The target is the potassium transporter TrkA from Actinomycetes, possibly just one domain of it. The site spans several strands and their neighboring loops, and the binder is an antibody Fv.

Target: MDITRTTVPGVGVVHHFLTRGGQRFGVLLDQAGLRSLLLYGPDDPDVPVDRIALEHDEADQIAEVLHSAPIADRLASLERRLAELHGGSA

Starting Fv: VH: QVHLQQSGAELLRPGTSVKMSCKASGYNGLFQVDGWTKQRPGHGLEWIGDISPFLDNTNYNEKFKGKATLTADKSSSTAYMQFSSLTSEDSAIYYCARKEWKLISKETIDYWGQGTSVTVSS VL: DIILTQDELSNPVTSGESVSISCRSSKSFREGPEPPEYNWFLQRPGQSPQLLIYLEYQLKSGVSDRFSGSGSGTDFTLEISRVKAEDVGVYYCQQHNIFLATFGGGTKLEIK

Computed backbone of the complex, before any changes:
Amino acid sequence: MDITRTTVPGVGVVHHFLTRGGQRFGVLLDQAGLRSLLLYGPDDPDVPVDRIALEHDEADQIAEVLHSAPIADRLASLERRLAELHGGSA
Amino acid sequence: QVHLQQSGAELLRPGTSVKMSCKASGYNGLFQVDGWTKQRPGHGLEWIGDISPFLDNTNYNEKFKGKATLTADKSSSTAYMQFSSLTSEDSAIYYCARKEWKLISKETIDYWGQGTSVTVSS
Amino acid sequence: DIILTQDELSNPVTSGESVSISCRSSKSFREGPEPPEYNWFLQRPGQSPQLLIYLEYQLKSGVSDRFSGSGSGTDFTLEISRVKAEDVGVYYCQQHNIFLATFGGGTKLEIK
């Protein structure tokens, strides 16, 4: 999976994800530490078209669902959050 | 070829308020930030704040909190800055600028308006 | 808060010479949650500022390759080779992190 990290001044940090299947999504971590999912259209890979804002606990719930290991092993494997989302608001 | 058109010059009395506008041809995606900068005659540039209309985010220089209010109208692609309780120290040129970030290429695109001259006199 | 200090050029520059403009940050890049973006602007007399360099060394599209940026830690430099009359103006460095932006005091470039 291809991952690109970009700092957006005045806003936060974005991780852009490109799956081997060619699907794109992003995660915005804003100034308050709030996480949002970024949804992309078919056209421009540089420009997300929509956003799903998540509360801290909602982001943790999603990460736990995506995690393939038992909950007890989650502390050792934290980077698999949000690995496959096809757009909750699309 | 984004053009930022700022509202015209203002001559105002102390204690009043002013609302300036900055109109663009449109928005391009979620990562567009409209910033505002003050320049007094013979002085350098001083950042006031910025607004990200699609990300529900606004940042202010502490010096201008309570003084400046930033808003935007997405449908008309227009950013606004309101200054309250004007004094002679508010006499300056006020620039709006739009920054756009390309998230993969990391290219920064930056457009500036022509400036709005504000003169505060008794 | 971050303070950006720019030195003055002592004398007008001779056309065709190279000049270096310095900018020093009061804090390391790692102050706050993410490193700031460092930029260079030119404001020609009677004009709005224009972006020259972004992300310390990236030349904005359409800007002459006579301009180059460099730096590390707290020290940043804008280099202008073969200075021309069109380069006259005030040069500002800027930092912009995820919260705030700050401009340096400016460095005036004049040609003899």

All structures and binding outcomes here come from computation, and none has been measured. Numbering is sequential along each chain, not by an antibody scheme. Binder residues are marked heavy or light; unmarked residues are the target's.

## Round 1

Heavy N57→Q, heavy W101→Y and light E37→Y are together predicted to be advantageous, and become the reference, the design that further swaps build on. The longer glutamine hydrogen-bonds to the V11 backbone as well as that of G10. Heavy Y101 covers V8 and P9 as tryptophan did, while light Y37 adds a bond to the T7 backbone. Any of the three could be responsible.

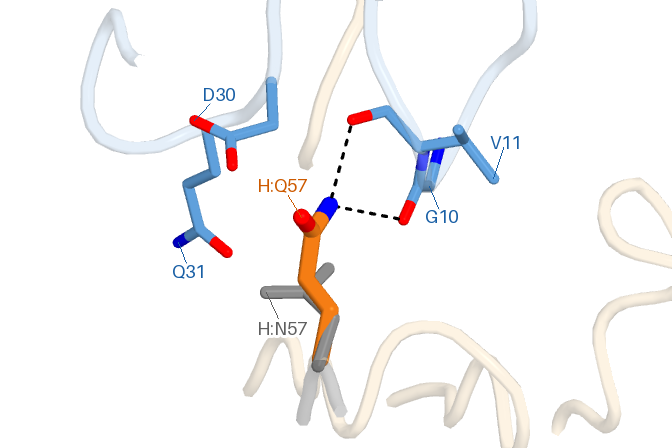
Heavy N57→Q near G10, V11 and Q31, with the old side chain gray, the new one orange and target residues blue. In every panel, a dashed line is a polar contact in that particular model; the text goes by what most predictions agree on, which may be fewer bonds.

## Round 2

With heavy G29→N, heavy L103→P and light I98→L, the modelled interaction gets stronger, so all three stay. Heavy N29 meets V47, and light L98 extends to V13. Proline trades leucine's backbone bonds to T6 and D46 for packing against T6, V8 and H16, and may also stiffen CDR-H3.

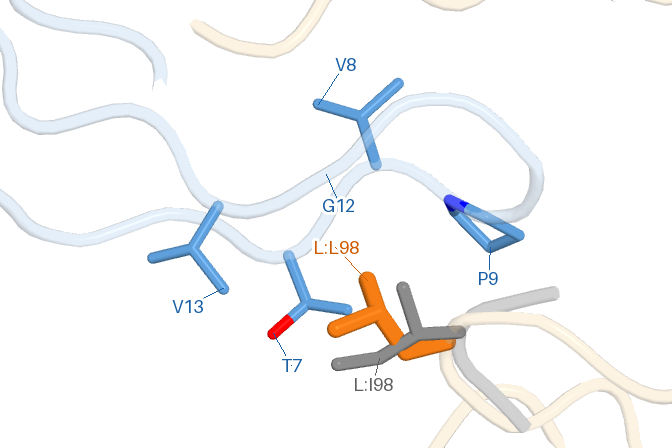
Light I98→L beside T7, G12 and V13.

## Round 3

Heavy N28→I with heavy S52→N is superior by the score and updates the reference. Isoleucine only grazes V47, as asparagine did. Heavy N52 gains a hydrogen bond to the G10 backbone, a plausible contribution, though it comes and goes in later models.

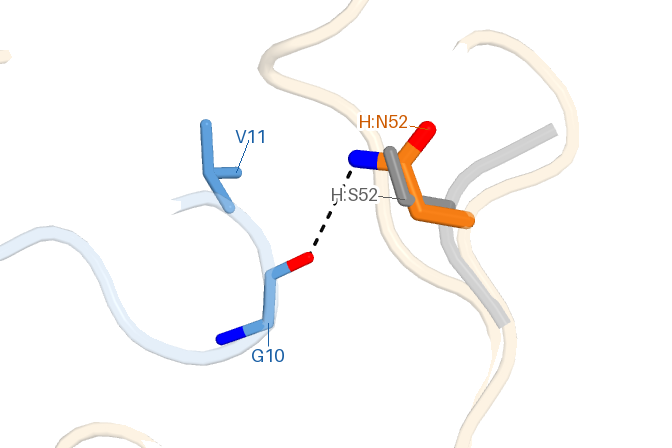
Heavy S52→N next to G10 and V11.

## Round 4

Heavy L30→F, heavy Q57→W and heavy Y101→W are predicted to be severely damaging, and the reference stands. Heavy F30 gains packing on P48 and R51, and heavy W101 bonds to the P9 backbone. However, heavy W57 merely rests against Q31 and A32, where glutamine bonded to the backbone of G10, V11 and Q31. Added bulk seems a poor trade for that polar network.

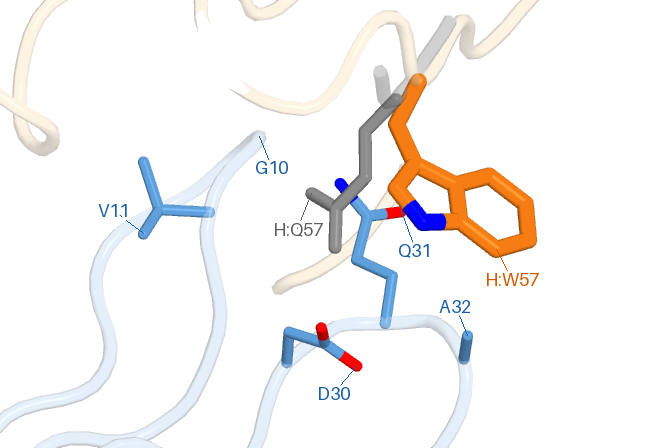
Heavy Q57→W with G10, V11, Q31 and A32.

## Round 5

Heavy I104→M, heavy D110→S and light N97→T are predicted to stabilize the complex and are carried forward. Methionine keeps the H16 contact and the backbone bond to D46, leaves R24, and reaches T4 and P45. Its flexible, unbranched chain may fit this surface better. The other two positions have little or no target contact, though indirect effects are possible.

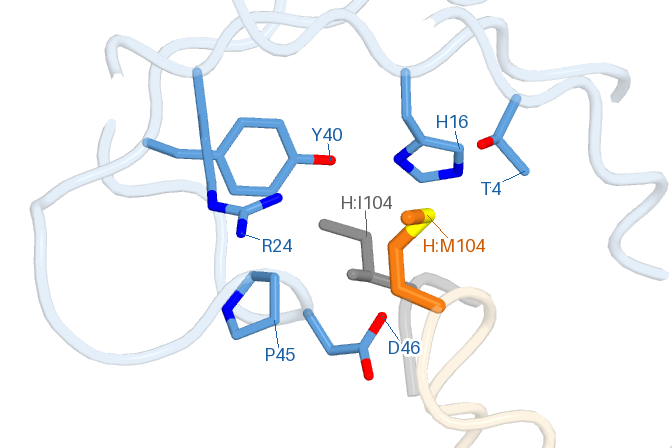
Heavy I104→M among T4, H16, R24, P45 and D46.

## Round 6

The combination of heavy F54→Y, heavy M104→I and light Y57→S is expected to hurt and is dropped. Heavy Y54 preserves the backbone bond to R51, but isoleucine loses T4, and serine loses tyrosine's bond to the T7 backbone. Shorter reach at either position could explain the result.

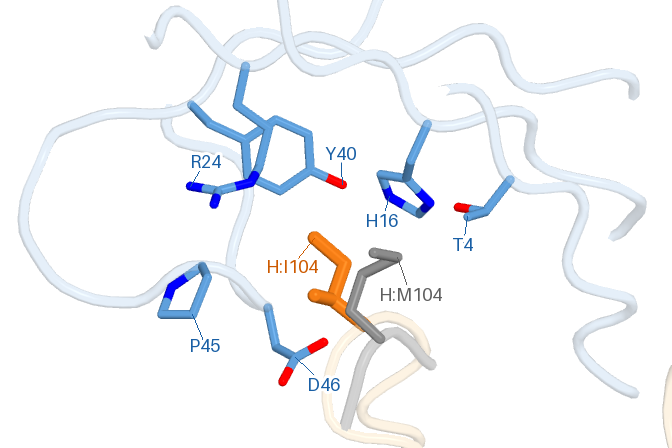
Heavy M104→I near T4, H16, R24 and P45.

## Round 7

Heavy L30→I, heavy K99→T and light P33→D are predicted to be tolerated, with no real gain, so the reference stays. Heavy position 30 only skims the target either way, and the other two make no lasting contact. The heavy K102 salt bridge to D44 and the light Y57 bond to T7 both disappear, suggesting neither is essential.

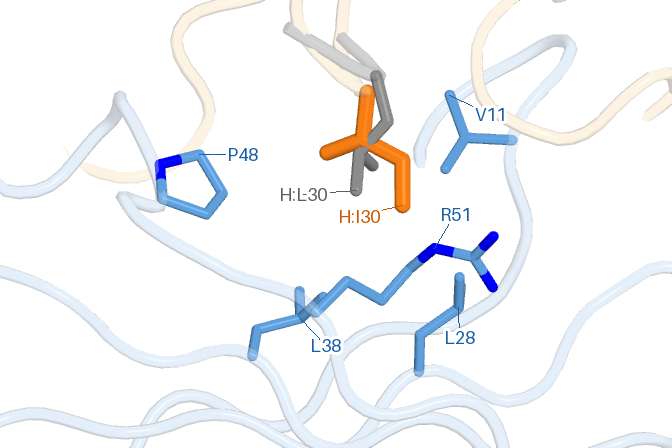
Heavy L30→I facing V11, L38, P48 and R51.

## Round 8

After heavy N52→W, heavy Q57→M and light Y37→S, the modelled interaction gets much weaker. Tryptophan packs against V11, but methionine lacks glutamine's amide and makes none of its bonds. Light S37 loses the T7 bond and most contact with P9. The missing polar contacts are a likely cost.

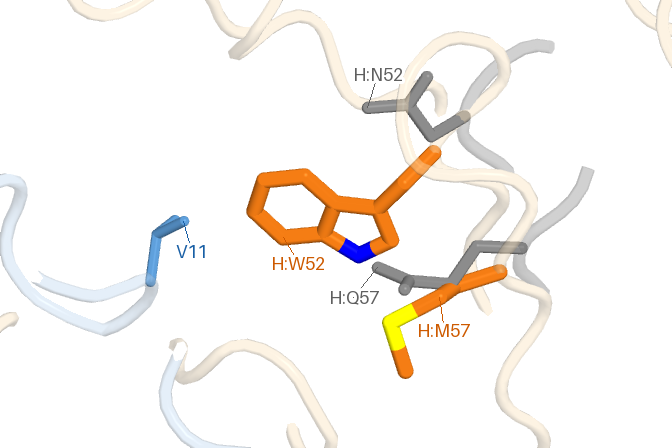
Heavy Q57→M and heavy N52→W near V11, with the old binder laid onto the new pose.

## Round 9

Heavy F31→I, heavy T58→S and heavy S105→N give a design far inferior by the score. Phenylalanine spans V8, V11, V14, D46 and P48, whereas isoleucine holds only V11 and P48. Since heavy S58 remains peripheral and heavy N105 adds a bond to D44, the lost ring is the leading suspect.

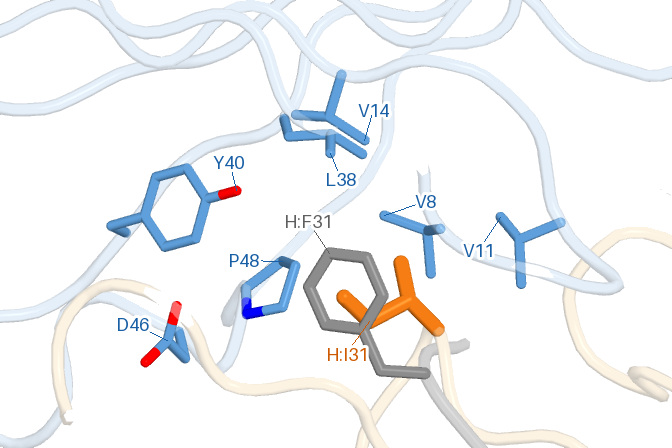
Heavy F31→I amid V8, V11, V14, D46 and P48.

## Round 10

Light R30→V and light P33→D are predicted to destabilize the complex. Neither position holds the target before or after, so direct contacts do not explain this. A change in CDR-L1 shape or charge is one possibility.

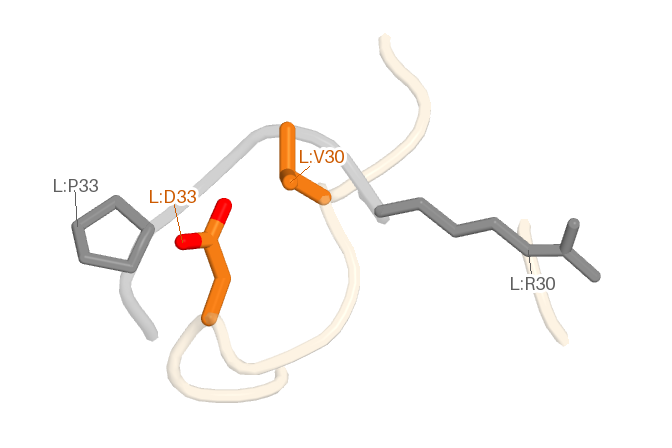
Light P33→D and light R30→V, with no target residue close enough to draw.

## Round 11

Pairing heavy P103→H with heavy M104→I is expected to hurt badly. Histidine adds hydrogen bonds to T6, Y40 and D46 but gives up proline's packing on V8, and isoleucine again loses T4. The new bonds may not repay the loss of a loop shape set by proline.

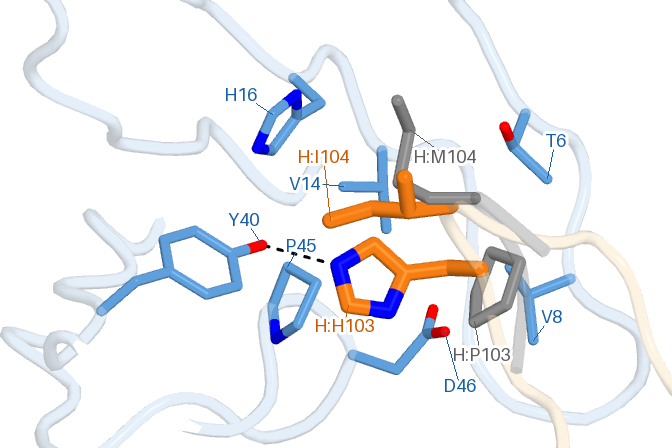
Heavy P103→H and heavy M104→I around T6, V8, H16, Y40 and D46.

## Round 12

Heavy K102→R, heavy M104→E and light E34→W are predicted to destabilize the complex greatly. Arginine pairs with D46 as well as D44, and heavy E104 pairs with R24 while leaving T4 and H16. Light W34 exchanges the R5 salt bridge for contact with T6. The whole pose shifts, making blame hard to assign.

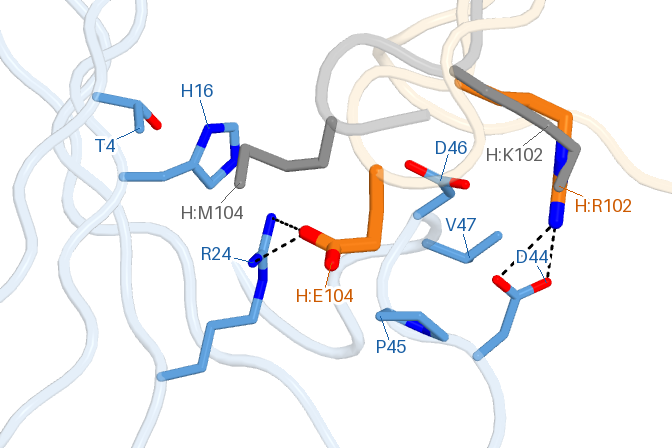
Heavy M104→E and heavy K102→R with H16, R24, D44 and D46.

## Round 13

With heavy N52→V, heavy N59→G and light E34→A, the design is markedly inferior by the score. Valine gains contact with V11, but glycine loses the hydrogen bond to Q31 and alanine cannot pair with R5. Those polar losses may outweigh the added packing.

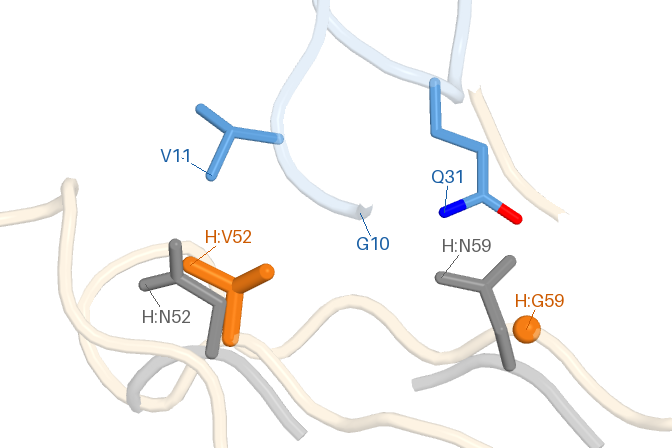
Heavy N52→V and heavy N59→G beside G10, V11 and Q31.

## Round 14

Heavy L30→W, heavy M104→T and light Y37→N are predicted to be highly damaging. Tryptophan spreads over P48 through R51. Threonine bonds to D46 but abandons T4, H16 and P45, and light N37 loses the T7 bond. As in round 4, an aromatic at heavy position 30 does not rescue the combination.

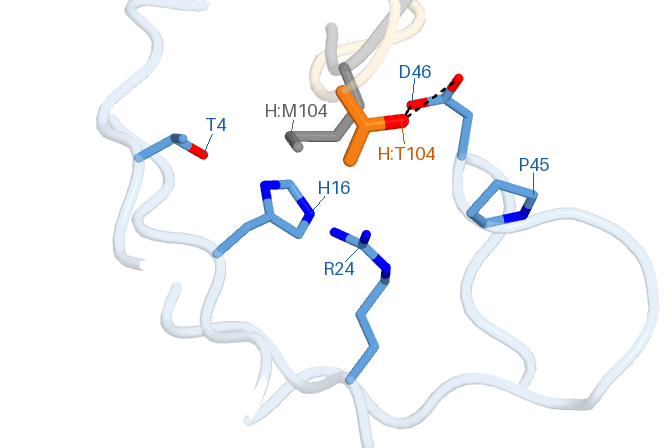
Heavy M104→T near T4, H16, P45 and D46.

## Round 15

Swapping heavy Q57→E, light Y57→S and light F99→L makes the modelled interaction weaker. Glutamate has glutamine's shape but no side-chain hydrogen-bond donor. It loses the G10 and V11 bonds and sits close to D30, which probably repels it. Light S57 lets go of T7, and light L99 keeps Q31 but no longer covers G10 through G12.

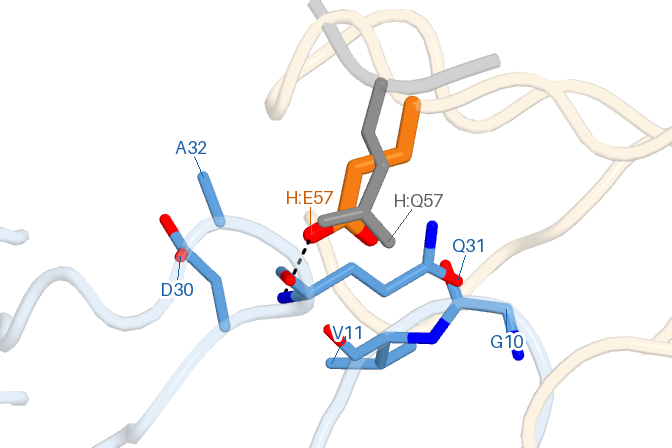
Heavy Q57→E alongside G10, V11, D30 and Q31.

## Round 16

Heavy P103→I, light Y38→L and light F99→L are expected to hurt substantially. Isoleucine contacts V14 in place of V8, and light L99 again uncovers G10 through G12. Light position 38 has no persistent target contact, so any effect there is presumably indirect.

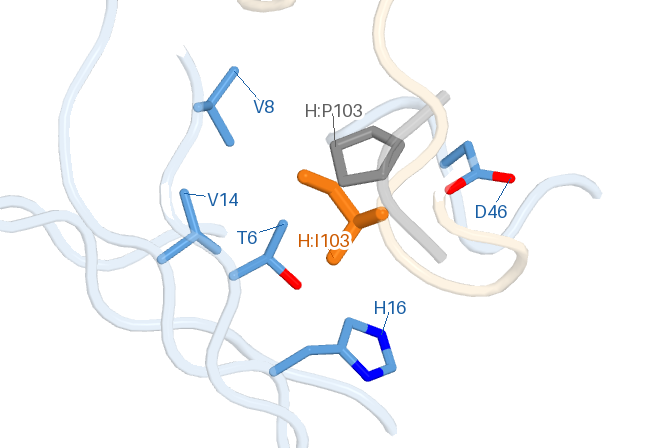
Heavy P103→I among T6, V8, V14 and D46.

## Round 17

Heavy N52→L, heavy F54→Y and light E34→F leave the modelled interaction far weaker. Leucine packs against G10 and V11 while heavy V33 loses G10, perhaps through crowding. Heavy Y54 keeps its backbone bond to R51. Light F34 touches V13 but forfeits the R5 salt bridge, like the earlier replacements there.

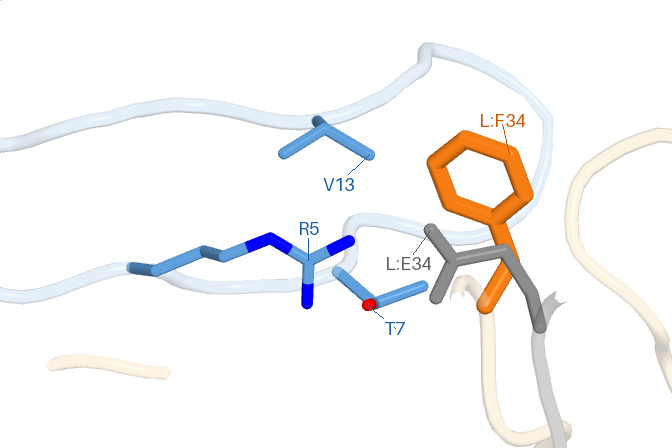
Light E34→F near R5, T7 and V13.

## Round 18

Heavy L55→E, heavy P103→L and light L98→Y are predicted to be very damaging. The binder cannot be placed reliably, so its new contacts are unknown. In the reference, heavy L55 lies against V11, L28 and R51, and light L98 against T7 and G12. Charge at the first, bulk at the second or the loss of proline could each disrupt the fit.

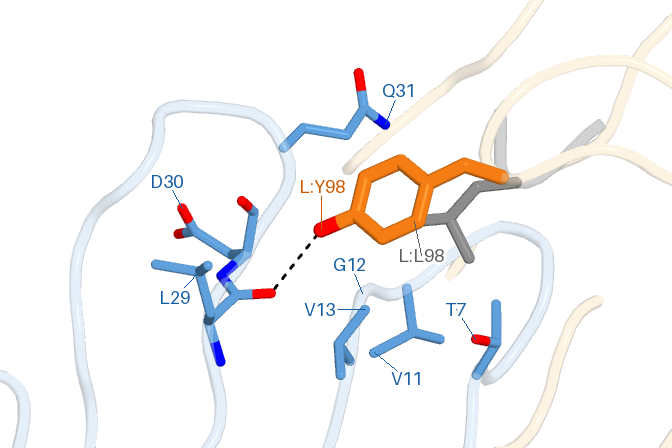
Light L98→Y with T7, G12, V13 and Q31.

## What the target wants

The best design is the round 5 reference, which carries the swaps of rounds 1, 2, 3 and 5. It is far superior to the start by the score, with a confidently predicted interface.

Final Fv: VH: QVHLQQSGAELLRPGTSVKMSCKASGYINLFQVDGWTKQRPGHGLEWIGDINPFLDQTNYNEKFKGKATLTADKSSSTAYMQFSSLTSEDSAIYYCARKEYKPMSKETISYWGQGTSVTVSS VL: DIILTQDELSNPVTSGESVSISCRSSKSFREGPEPPYYNWFLQRPGQSPQLLIYLEYQLKSGVSDRFSGSGSGTDFTLEISRVKAEDVGVYYCQQHTLFLATFGGGTKLEIK

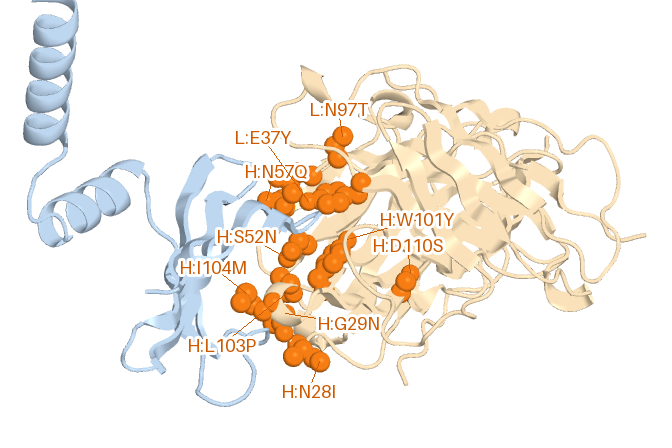
The final complex, with the target pale blue, the binder pale orange and side chains that differ from the start as orange spheres.

Every round combines swaps, so preferences at single positions are inferences. Around T7 through G12 and Q31, the predictions favor neutral hydrogen-bonding groups surrounded by close packing. That means glutamine at heavy 57, asparagines at heavy 52 and 59, aromatics at heavy 101, light 37 and light 99, and leucines at heavy 55 and light 98.

Between the strands and the D44 to P48 loop, they favor phenylalanine at heavy 31, proline at heavy 103 and flexible methionine at heavy 104, with heavy S105 bonding to D46. An acidic residue at light 34 complements R5.

The predictions argue against negative charge near D30, hydrophobic replacements at heavy 52, heavy 57 or light 34, and smaller side chains in place of the contacting aromatics. Extra bulk or new salt bridges bring no predicted benefit here when established contacts are lost alongside them.